Mutations in a minibinder against a tetratricopeptide repeat protein

Target, a tetratricopeptide repeat protein: MSPFDPLLFKMLGTRALAHARLGHFDEAAEWAVKAAARLNAYANILAIAAHCLALAGRQREASAYTLTIHAMLPDYRTTDFLDAFRFTKEVEVMFRSLSGQIGMA

Starting binder: SEKLEKLISLIIDAVRVFKALIKEWFKKNKIKKLSKEEFEEIIERFIEVLADVYSDDEDEGGSFSKKELKKLIKKEAIKRLKSFIQ

This is the structural model for those sequences.
Amino acid sequence: MSPFDPLLFKMLGTRALAHARLGHFDEAAEWAVKAAARLNAYANILAIAAHCLALAGRQREASAYTLTIHAMLPDYRTTDFLDAFRFTKEVEVMFRSLSGQIGMA
Amino acid sequence: SEKLEKLISLIIDAVRVFKALIKEWFKKNKIKKLSKEEFEEIIERFIEVLADVYSDDEDEGGSFSKKELKKLIKKEAIKRLKSFIQ
Repeated sequence: MSPFDPLLFKMLGTRALAHARLGHFDEAAEWAVKAAARLNAYANILAIAAHCLALAGRQREASAYTLTIHAMLPDYRTTDFLDAFRFTKEVEVMFRSLSGQIGMA
Repeated sequence: SEKLEKLISLIIDAVRVFKALIKEWFKKNKIKKLSKEEFEEIIERFIEVLADVYSDDEDEGGSFSKKELKKLIKKEAIKRLKSFIQ
């Protein structure tokens, strides 16, 4: 096992967002949920899952991730997600449009 | 070309996401820098993951071969992630 195996699990989140950019929303949600299934998933990883699930139309699941995030960080919002990852403007607008429906406005 | 510019934009976004996740991991584990060997391993794995995603989108004969995709991804990744090297 590579000593960087824990970093390689972070690639699941990156893979999810790459699929989202291509319009592969079901694939994006699949990879994002796998990334978020890690025992000590960070809020930013959980936020990838919330936003990708919303893109795939899986709004109940997305909102459940929001509740999990808010248990740790009650004030976490889509703007924190966008600040963490520094997307291009096109992608930023896409995710900001989802913020209301997933409880992160 | 328009296709090339779009592909570069997609690659840049993916690299930014990966960079943010690495920074988060560094902070949690109190890591400041990577050796050259560690960096090369991480970059090669990132290149393979991203090339697989983009080659699947162009399965029937897209504009770019997987080899061309890997070169583009490597260029953008090294440019933006080399600050992690000791």

All structures and mutation effects were inferred from computed predictions, and none was measured.

1. The mutant with leucine 50 to glutamate and tyrosine 54 to serine, both in binder helix 2, behaved in prediction as a severely compromised binder. In the starting design, which remained the template, Leu50 grazed target Ala18 and Tyr54 rested on target Leu22. The mutant could not be placed reliably, perhaps because two polar replacements left too little hydrophobic surface there.

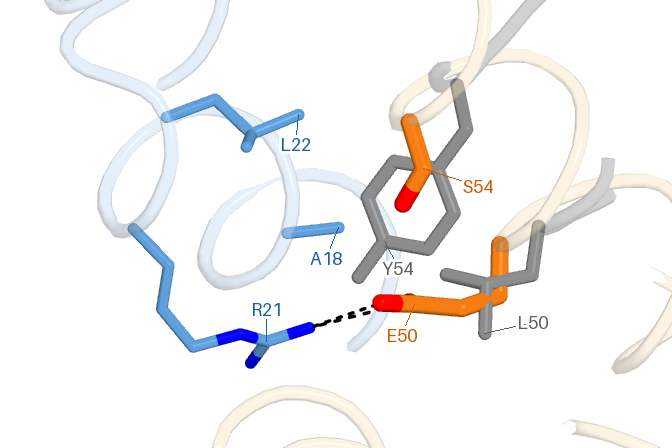
Leucine 50 to glutamate and tyrosine 54 to serine, with old side chains gray, new ones orange, and target Ala18, Arg21 and Leu22 blue. Dashes in these pictures mark polar contacts in a single prediction; the description keeps to bonds found in a majority of the models.

2. With glutamate 24 to tyrosine and lysine 28 to tyrosine in helix 1, predicted affinity seemed about the same, and the template was kept. Tyr24 preserved the packing on target Tyr42 and the hydrogen bond to target Asn44, and added target Ala84. That gain may have been offset as Tyr28 left target Tyr42 and binder Leu21 lost target Ile45.

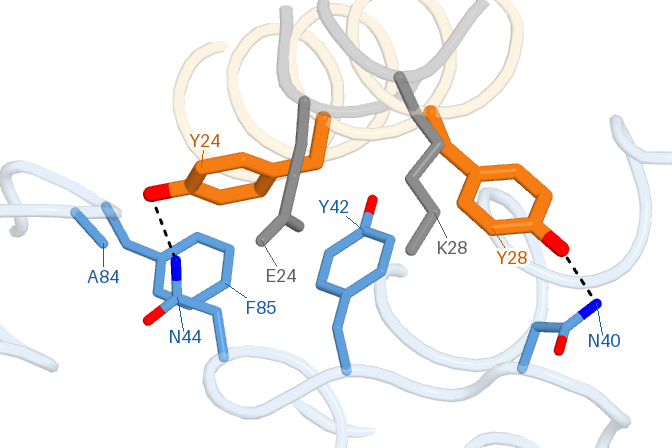
Glutamate 24 and lysine 28 to tyrosine, near target Asn40, Tyr42, Asn44 and Ala84.

3. Following phenylalanine 18 to asparagine in helix 1 and glutamate 38 to alanine in helix 2, predicted binding was reduced. Phe18 had covered target Met11 and Thr14, and Glu38 had touched target Phe4. The mutant's pose was uncertain. Losing the ring was a plausible cause, but neither mutation was tested alone.

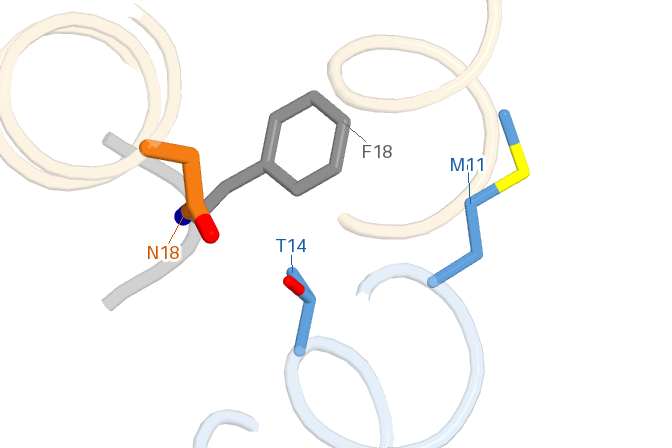
Phenylalanine 18 to asparagine, beside target Met11 and Thr14.

4. The mutant with alanine 14 to methionine in helix 1 and valine 49 to threonine in helix 2 was modelled as an improved binder. Ala14 had only brushed target Thr14, whereas Met14 reached target Leu17 and Ala18. Thr49 lay against target Arg15, as the similarly sized valine had. The contacts suggested that methionine filled unused hydrophobic space, although threonine may also have contributed. Both mutations entered the template.

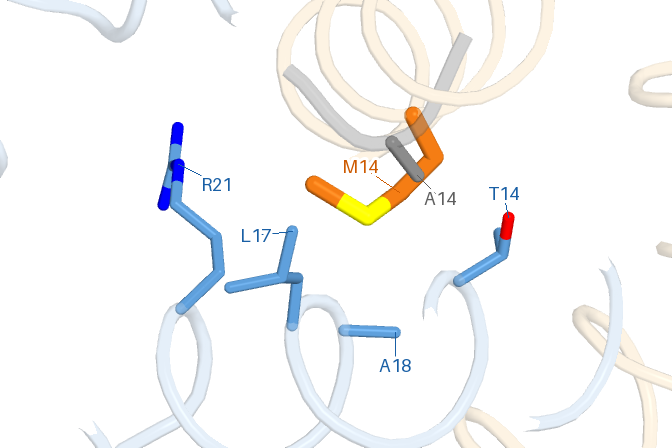
Alanine 14 to methionine, among target Thr14, Leu17, Ala18 and Arg21.

5. For leucine 10 to lysine in helix 1 and tyrosine 54 to phenylalanine in helix 2, computed affinity appeared to match the template's. Lys10 kept leucine's contacts with target Arg21 and Leu22, presumably through its long hydrocarbon stem. Phe54 sat more firmly on target Leu22 than tyrosine had, without net benefit, and neither mutation was retained.

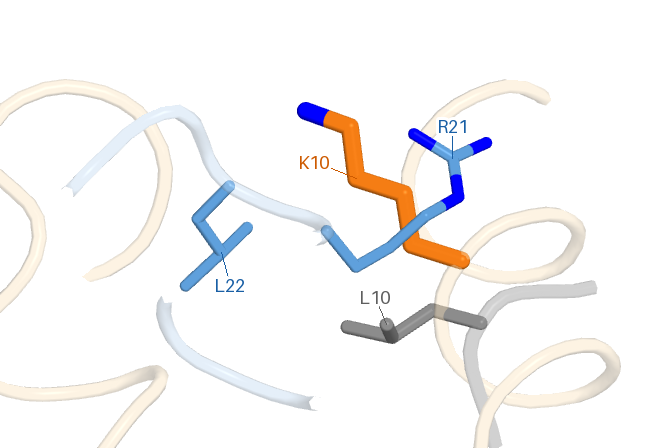
Leucine 10 to lysine, beside target Arg21 and Leu22.

6. After tryptophan 25 to glycine in helix 1 and threonine 49 to tryptophan in helix 2, predicted binding was greatly reduced. Trp25 had lain against target Pro3, Pro6 and Lys10, and Thr49 against target Arg15. No dependable complex emerged. Glycine may have destabilized its helix, or the new tryptophan may have been too large for the site.

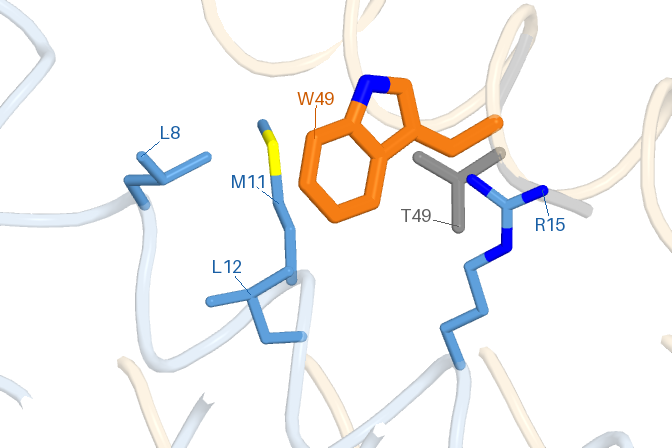
Threonine 49 to tryptophan, near target Leu8, Met11, Leu12 and Arg15.

7. The mutant with serine 9 to tyrosine in helix 1 and valine 53 to threonine in helix 2 was predicted to be a poorer binder. Position 9 only skimmed target Arg21 in either form. Thr53 kept valine's contacts with target Ala18 and His19 and added a hydrogen bond to target Arg15. Elsewhere, binder Met14 and Val17 gained target Thr14, but binder Phe46 lost target Met11 and Thr14, which may have outweighed the gains.

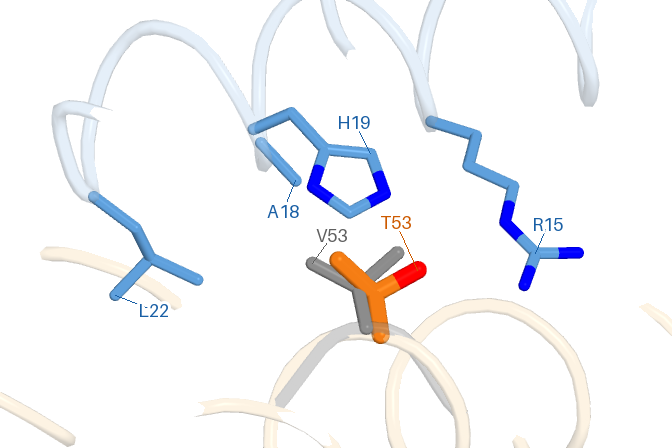
Valine 53 to threonine, among target Arg15, Ala18, His19 and Leu22.

8. With threonine 49 to tyrosine and valine 53 to tyrosine, predicted affinity seemed far lower than the template's. These compact residues, one turn apart on helix 2, had fitted against target Arg15, Ala18 and His19. The mutant had no trustworthy placement, possibly because two large rings prevented the helices from approaching closely.

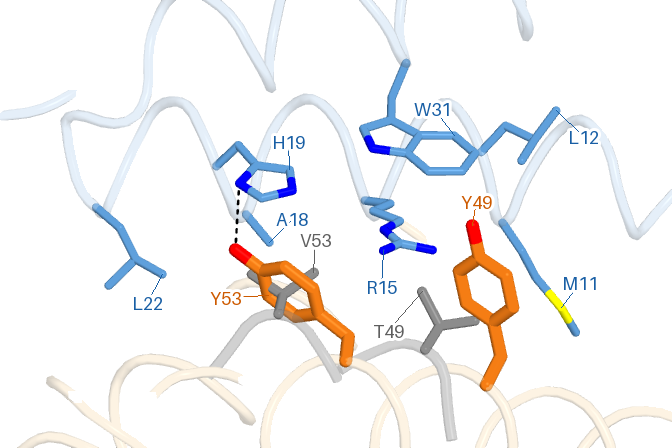
Threonine 49 and valine 53 to tyrosine, facing target Met11, Arg15, Ala18 and His19.

9. Following leucine 21 to asparagine in helix 1 and glutamate 41 to asparagine in helix 2, modelled binding was sharply reduced. Leu21 had nestled among target Lys10, Ile45 and Phe85, whereas Asn21 made only glancing contacts. Asn41 lost glutamate's contact with target Phe4. The likelier fault was placing a polar amide in leucine's largely hydrophobic site.

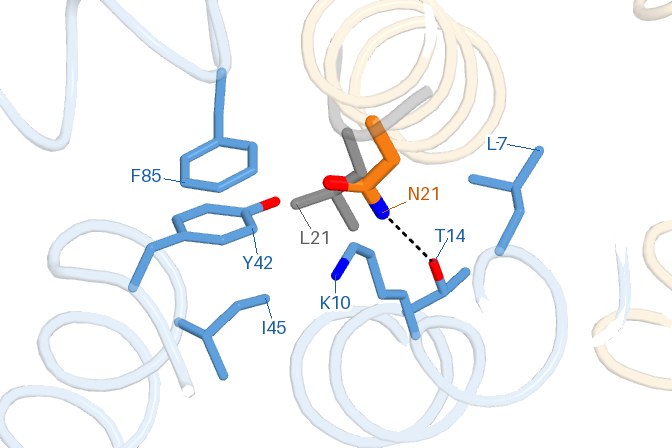
Leucine 21 to asparagine, among target Lys10, Tyr42, Ile45 and Phe85.

10. The mutant with alanine 20 to proline in helix 1 and glutamate 41 to methionine in helix 2 behaved in prediction as a much weaker binder. Ala20 had sat on target Phe85, and Glu41 on target Phe4. The new complex was too uncertain to interpret, but proline lacks a backbone amide hydrogen and probably disrupted the helix.

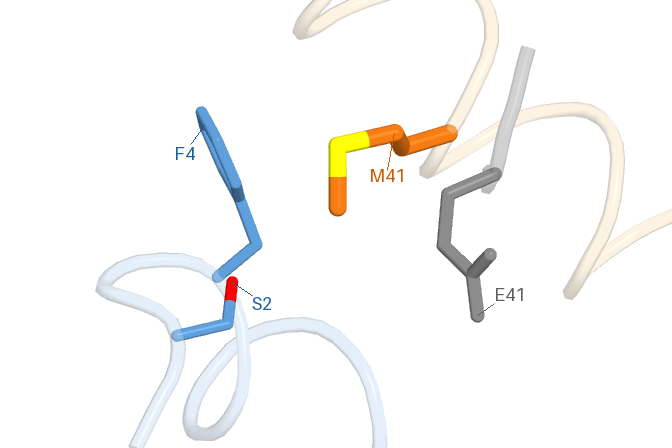
Glutamate 41 to methionine, near target Ser2 and Phe4.

11. With tryptophan 25 to glutamate in helix 1 and isoleucine 42 to histidine in helix 2, predicted affinity appeared far higher than the template's. Glu25 traded tryptophan's packing on target Pro3, Pro6 and Lys10 for a salt bridge with target Arg38, while His42 kept isoleucine's contact with target Leu7. Binder Arg16 gained a hydrogen bond to the backbone of target Arg86, although binder Lys28 and Phe46 lost target Tyr42 and Met11, respectively. Charge pairing plausibly helped, but the mutations were not separated. Both joined the template.

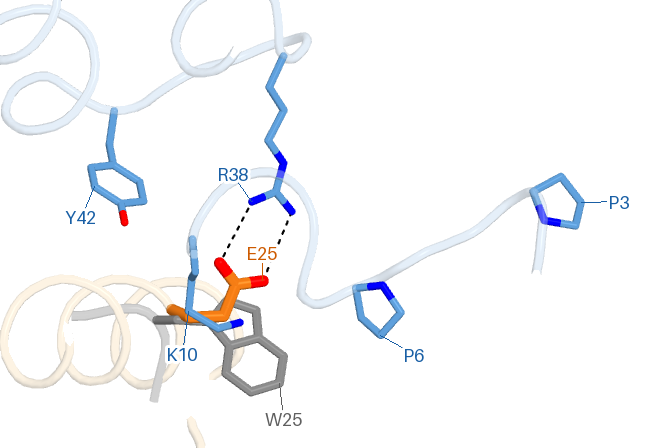
Tryptophan 25 to glutamate, with target Pro3, Pro6, Lys10 and Arg38.

12. After leucine 21 to glutamate and lysine 28 to glutamate in helix 1, computed binding fell steeply. Leu21 had packed against target Lys10, Gly13, Ile45 and Phe85, but Glu21 offered only a hydrogen bond to target Thr14. Glu28 touched target Tyr42 and removed a positive charge from beside target Arg38. Any relief was probably overwhelmed by the lost hydrophobic packing.

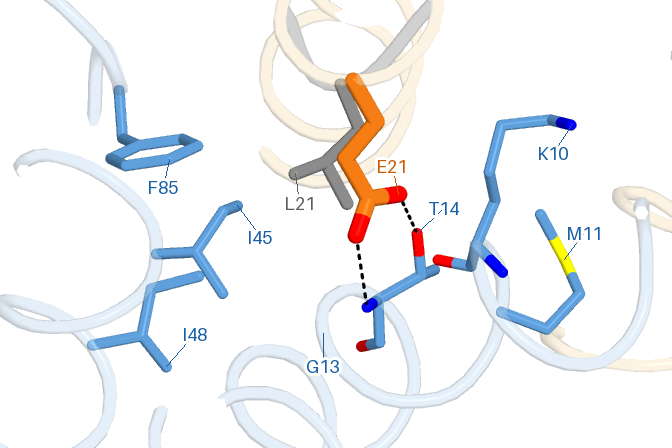
Leucine 21 to glutamate, among target Lys10, Thr14, Ile45 and Phe85.

13. The mutant with leucine 10 to lysine and lysine 19 to arginine in helix 1 was modelled as equivalent to the template and was not adopted. Lys10 again maintained the packing on target Arg21 and Leu22, despite sharing that arginine's charge. Position 19 had no consistent target contact before or after.

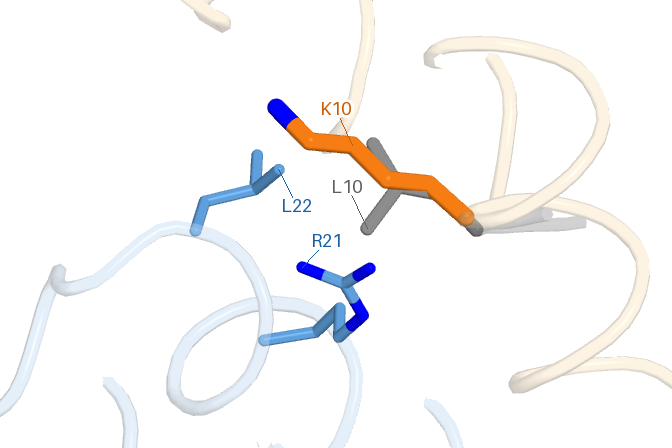
Leucine 10 to lysine, next to target Arg21 and Leu22.

14. For glutamate 41 to tyrosine and phenylalanine 46 to asparagine in helix 2, expected affinity was far below the template's. Tyr41 lost glutamate's contact with target Leu7. Phe46 had pressed on target Thr14, which Asn46 only grazed. Binder Met14 also left that threonine and binder Asp13 left target Thr88, suggesting a shift of helix 1 that new contacts from its Val17, Glu25 and Lys28 did not offset.

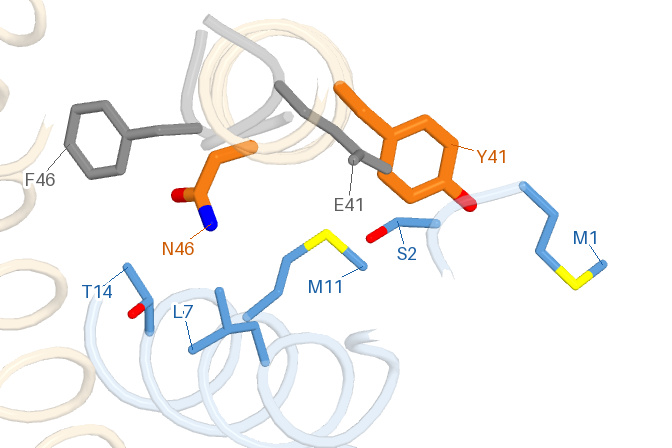
Glutamate 41 to tyrosine and phenylalanine 46 to asparagine, near target Leu7, Met11 and Thr14.

15. Following leucine 21 to aspartate and lysine 28 to histidine in helix 1, predicted binding was greatly reduced. Asp21 kept target Lys10 but lost target Gly13, Ile45 and Phe85, along with the backbone hydrogen bond to target Tyr42. His28 gained packing on that tyrosine. As with asparagine and glutamate, a polar residue seemed ill suited to position 21.

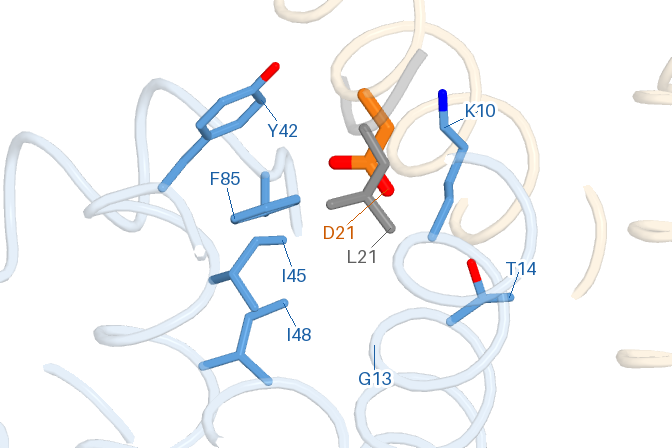
Leucine 21 to aspartate, among target Lys10, Gly13, Ile45 and Phe85.

16. The mutant with isoleucine 22 to glutamine and glutamate 24 to isoleucine in helix 1 was predicted to be a badly compromised binder. Ile22 had leaned on target Lys10, while Glu24 had touched target Tyr42 and hydrogen bonded to target Asn44. No reliable pose was found. Unlike the tyrosine tolerated earlier, an isoleucine side chain cannot make that bond, which may explain part of the loss.

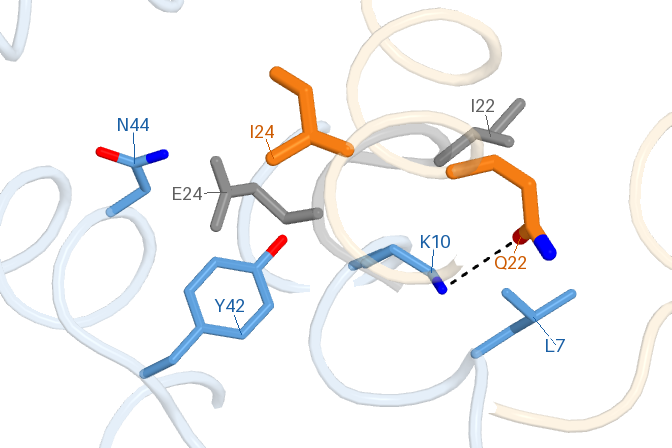
Isoleucine 22 to glutamine and glutamate 24 to isoleucine, near target Lys10, Tyr42 and Asn44.

17. With leucine 21 to methionine and glutamate 25 to aspartate in helix 1, modelled affinity seemed about the same, and the template stood. Met21 reproduced leucine's packing, consistent with a need for hydrophobic bulk. Asp25 touched target Phe9 and formed a salt bridge with target Lys10 in place of Arg38. Binder Asp13 lost target Thr88 without evident cost.

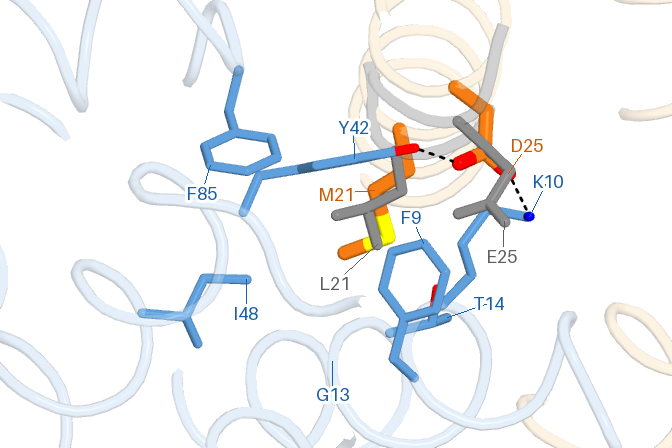
Leucine 21 to methionine and glutamate 25 to aspartate, with target Phe9, Lys10, Gly13 and Phe85.

18. After phenylalanine 18 to methionine and alanine 20 to methionine in helix 1, predicted binding was reduced. Met18 retained the ring's contacts with target Lys10 and Met11, and Met20 added target Ala84 to Phe85. Among other shifts, binder Asp13 lost target Thr88 and binder Met14 lost target Thr14. These mixed gains and losses did not clearly explain the decline.

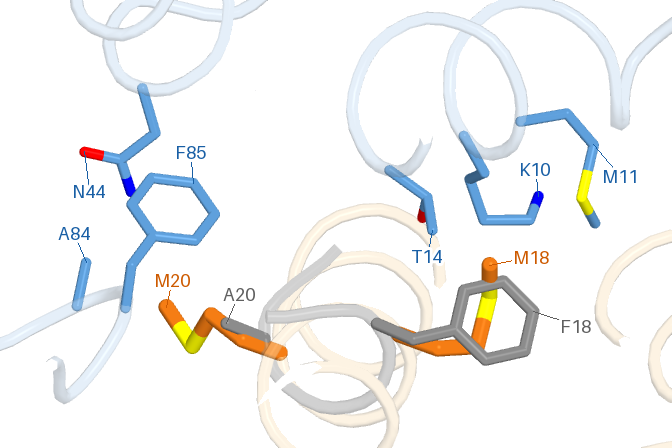
Phenylalanine 18 and alanine 20 to methionine, near target Lys10, Met11, Ala84 and Phe85.

The best design was mutant 11, which was predicted to bind far better than the start. It carried alanine 14 to methionine, tryptophan 25 to glutamate, isoleucine 42 to histidine and valine 49 to threonine.

Final binder: SEKLEKLISLIIDMVRVFKALIKEEFKKNKIKKLSKEEFEEHIERFIETLADVYSDDEDEGGSFSKKELKKLIKKEAIKRLKSFIQ

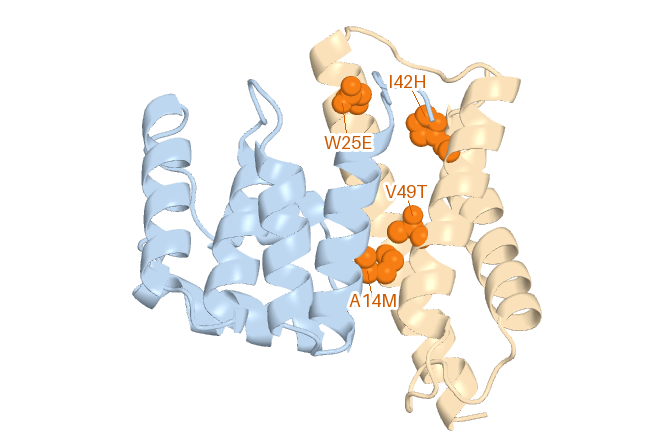
The final complex, with the target pale blue, the binder pale orange and the mutated side chains as orange spheres.

The predictions favored a hydrophobic center on binder helix 1, though paired mutations left each position's role an inference. Met14 and Val17 covered target Leu17, Phe18 met target Met11, and Ala20 sat on target Phe85. The best-supported preference was for leucine or methionine at position 21, against target Ile45 and Phe85. On helix 2, the favored arrangement put Phe46 on target Thr14, compact residues at 49 and 53 along target Arg15, Ala18 and His19, and an aromatic ring at 54 on target Leu22.

Around that center, the predictions favored an acidic residue at binder position 25, near target Arg38 or Lys10, and a residue at 24 able to hydrogen bond to target Asn44. Binder Asp13 and Asp52, never varied, formed salt bridges with target Arg21 and Arg15, respectively, while positions 10 and 19 tolerated the changes tried. The predictions argued against polar residues at 21, proline at 20, bulky rings at 49 and 53, and removing the rings at 18 and 46.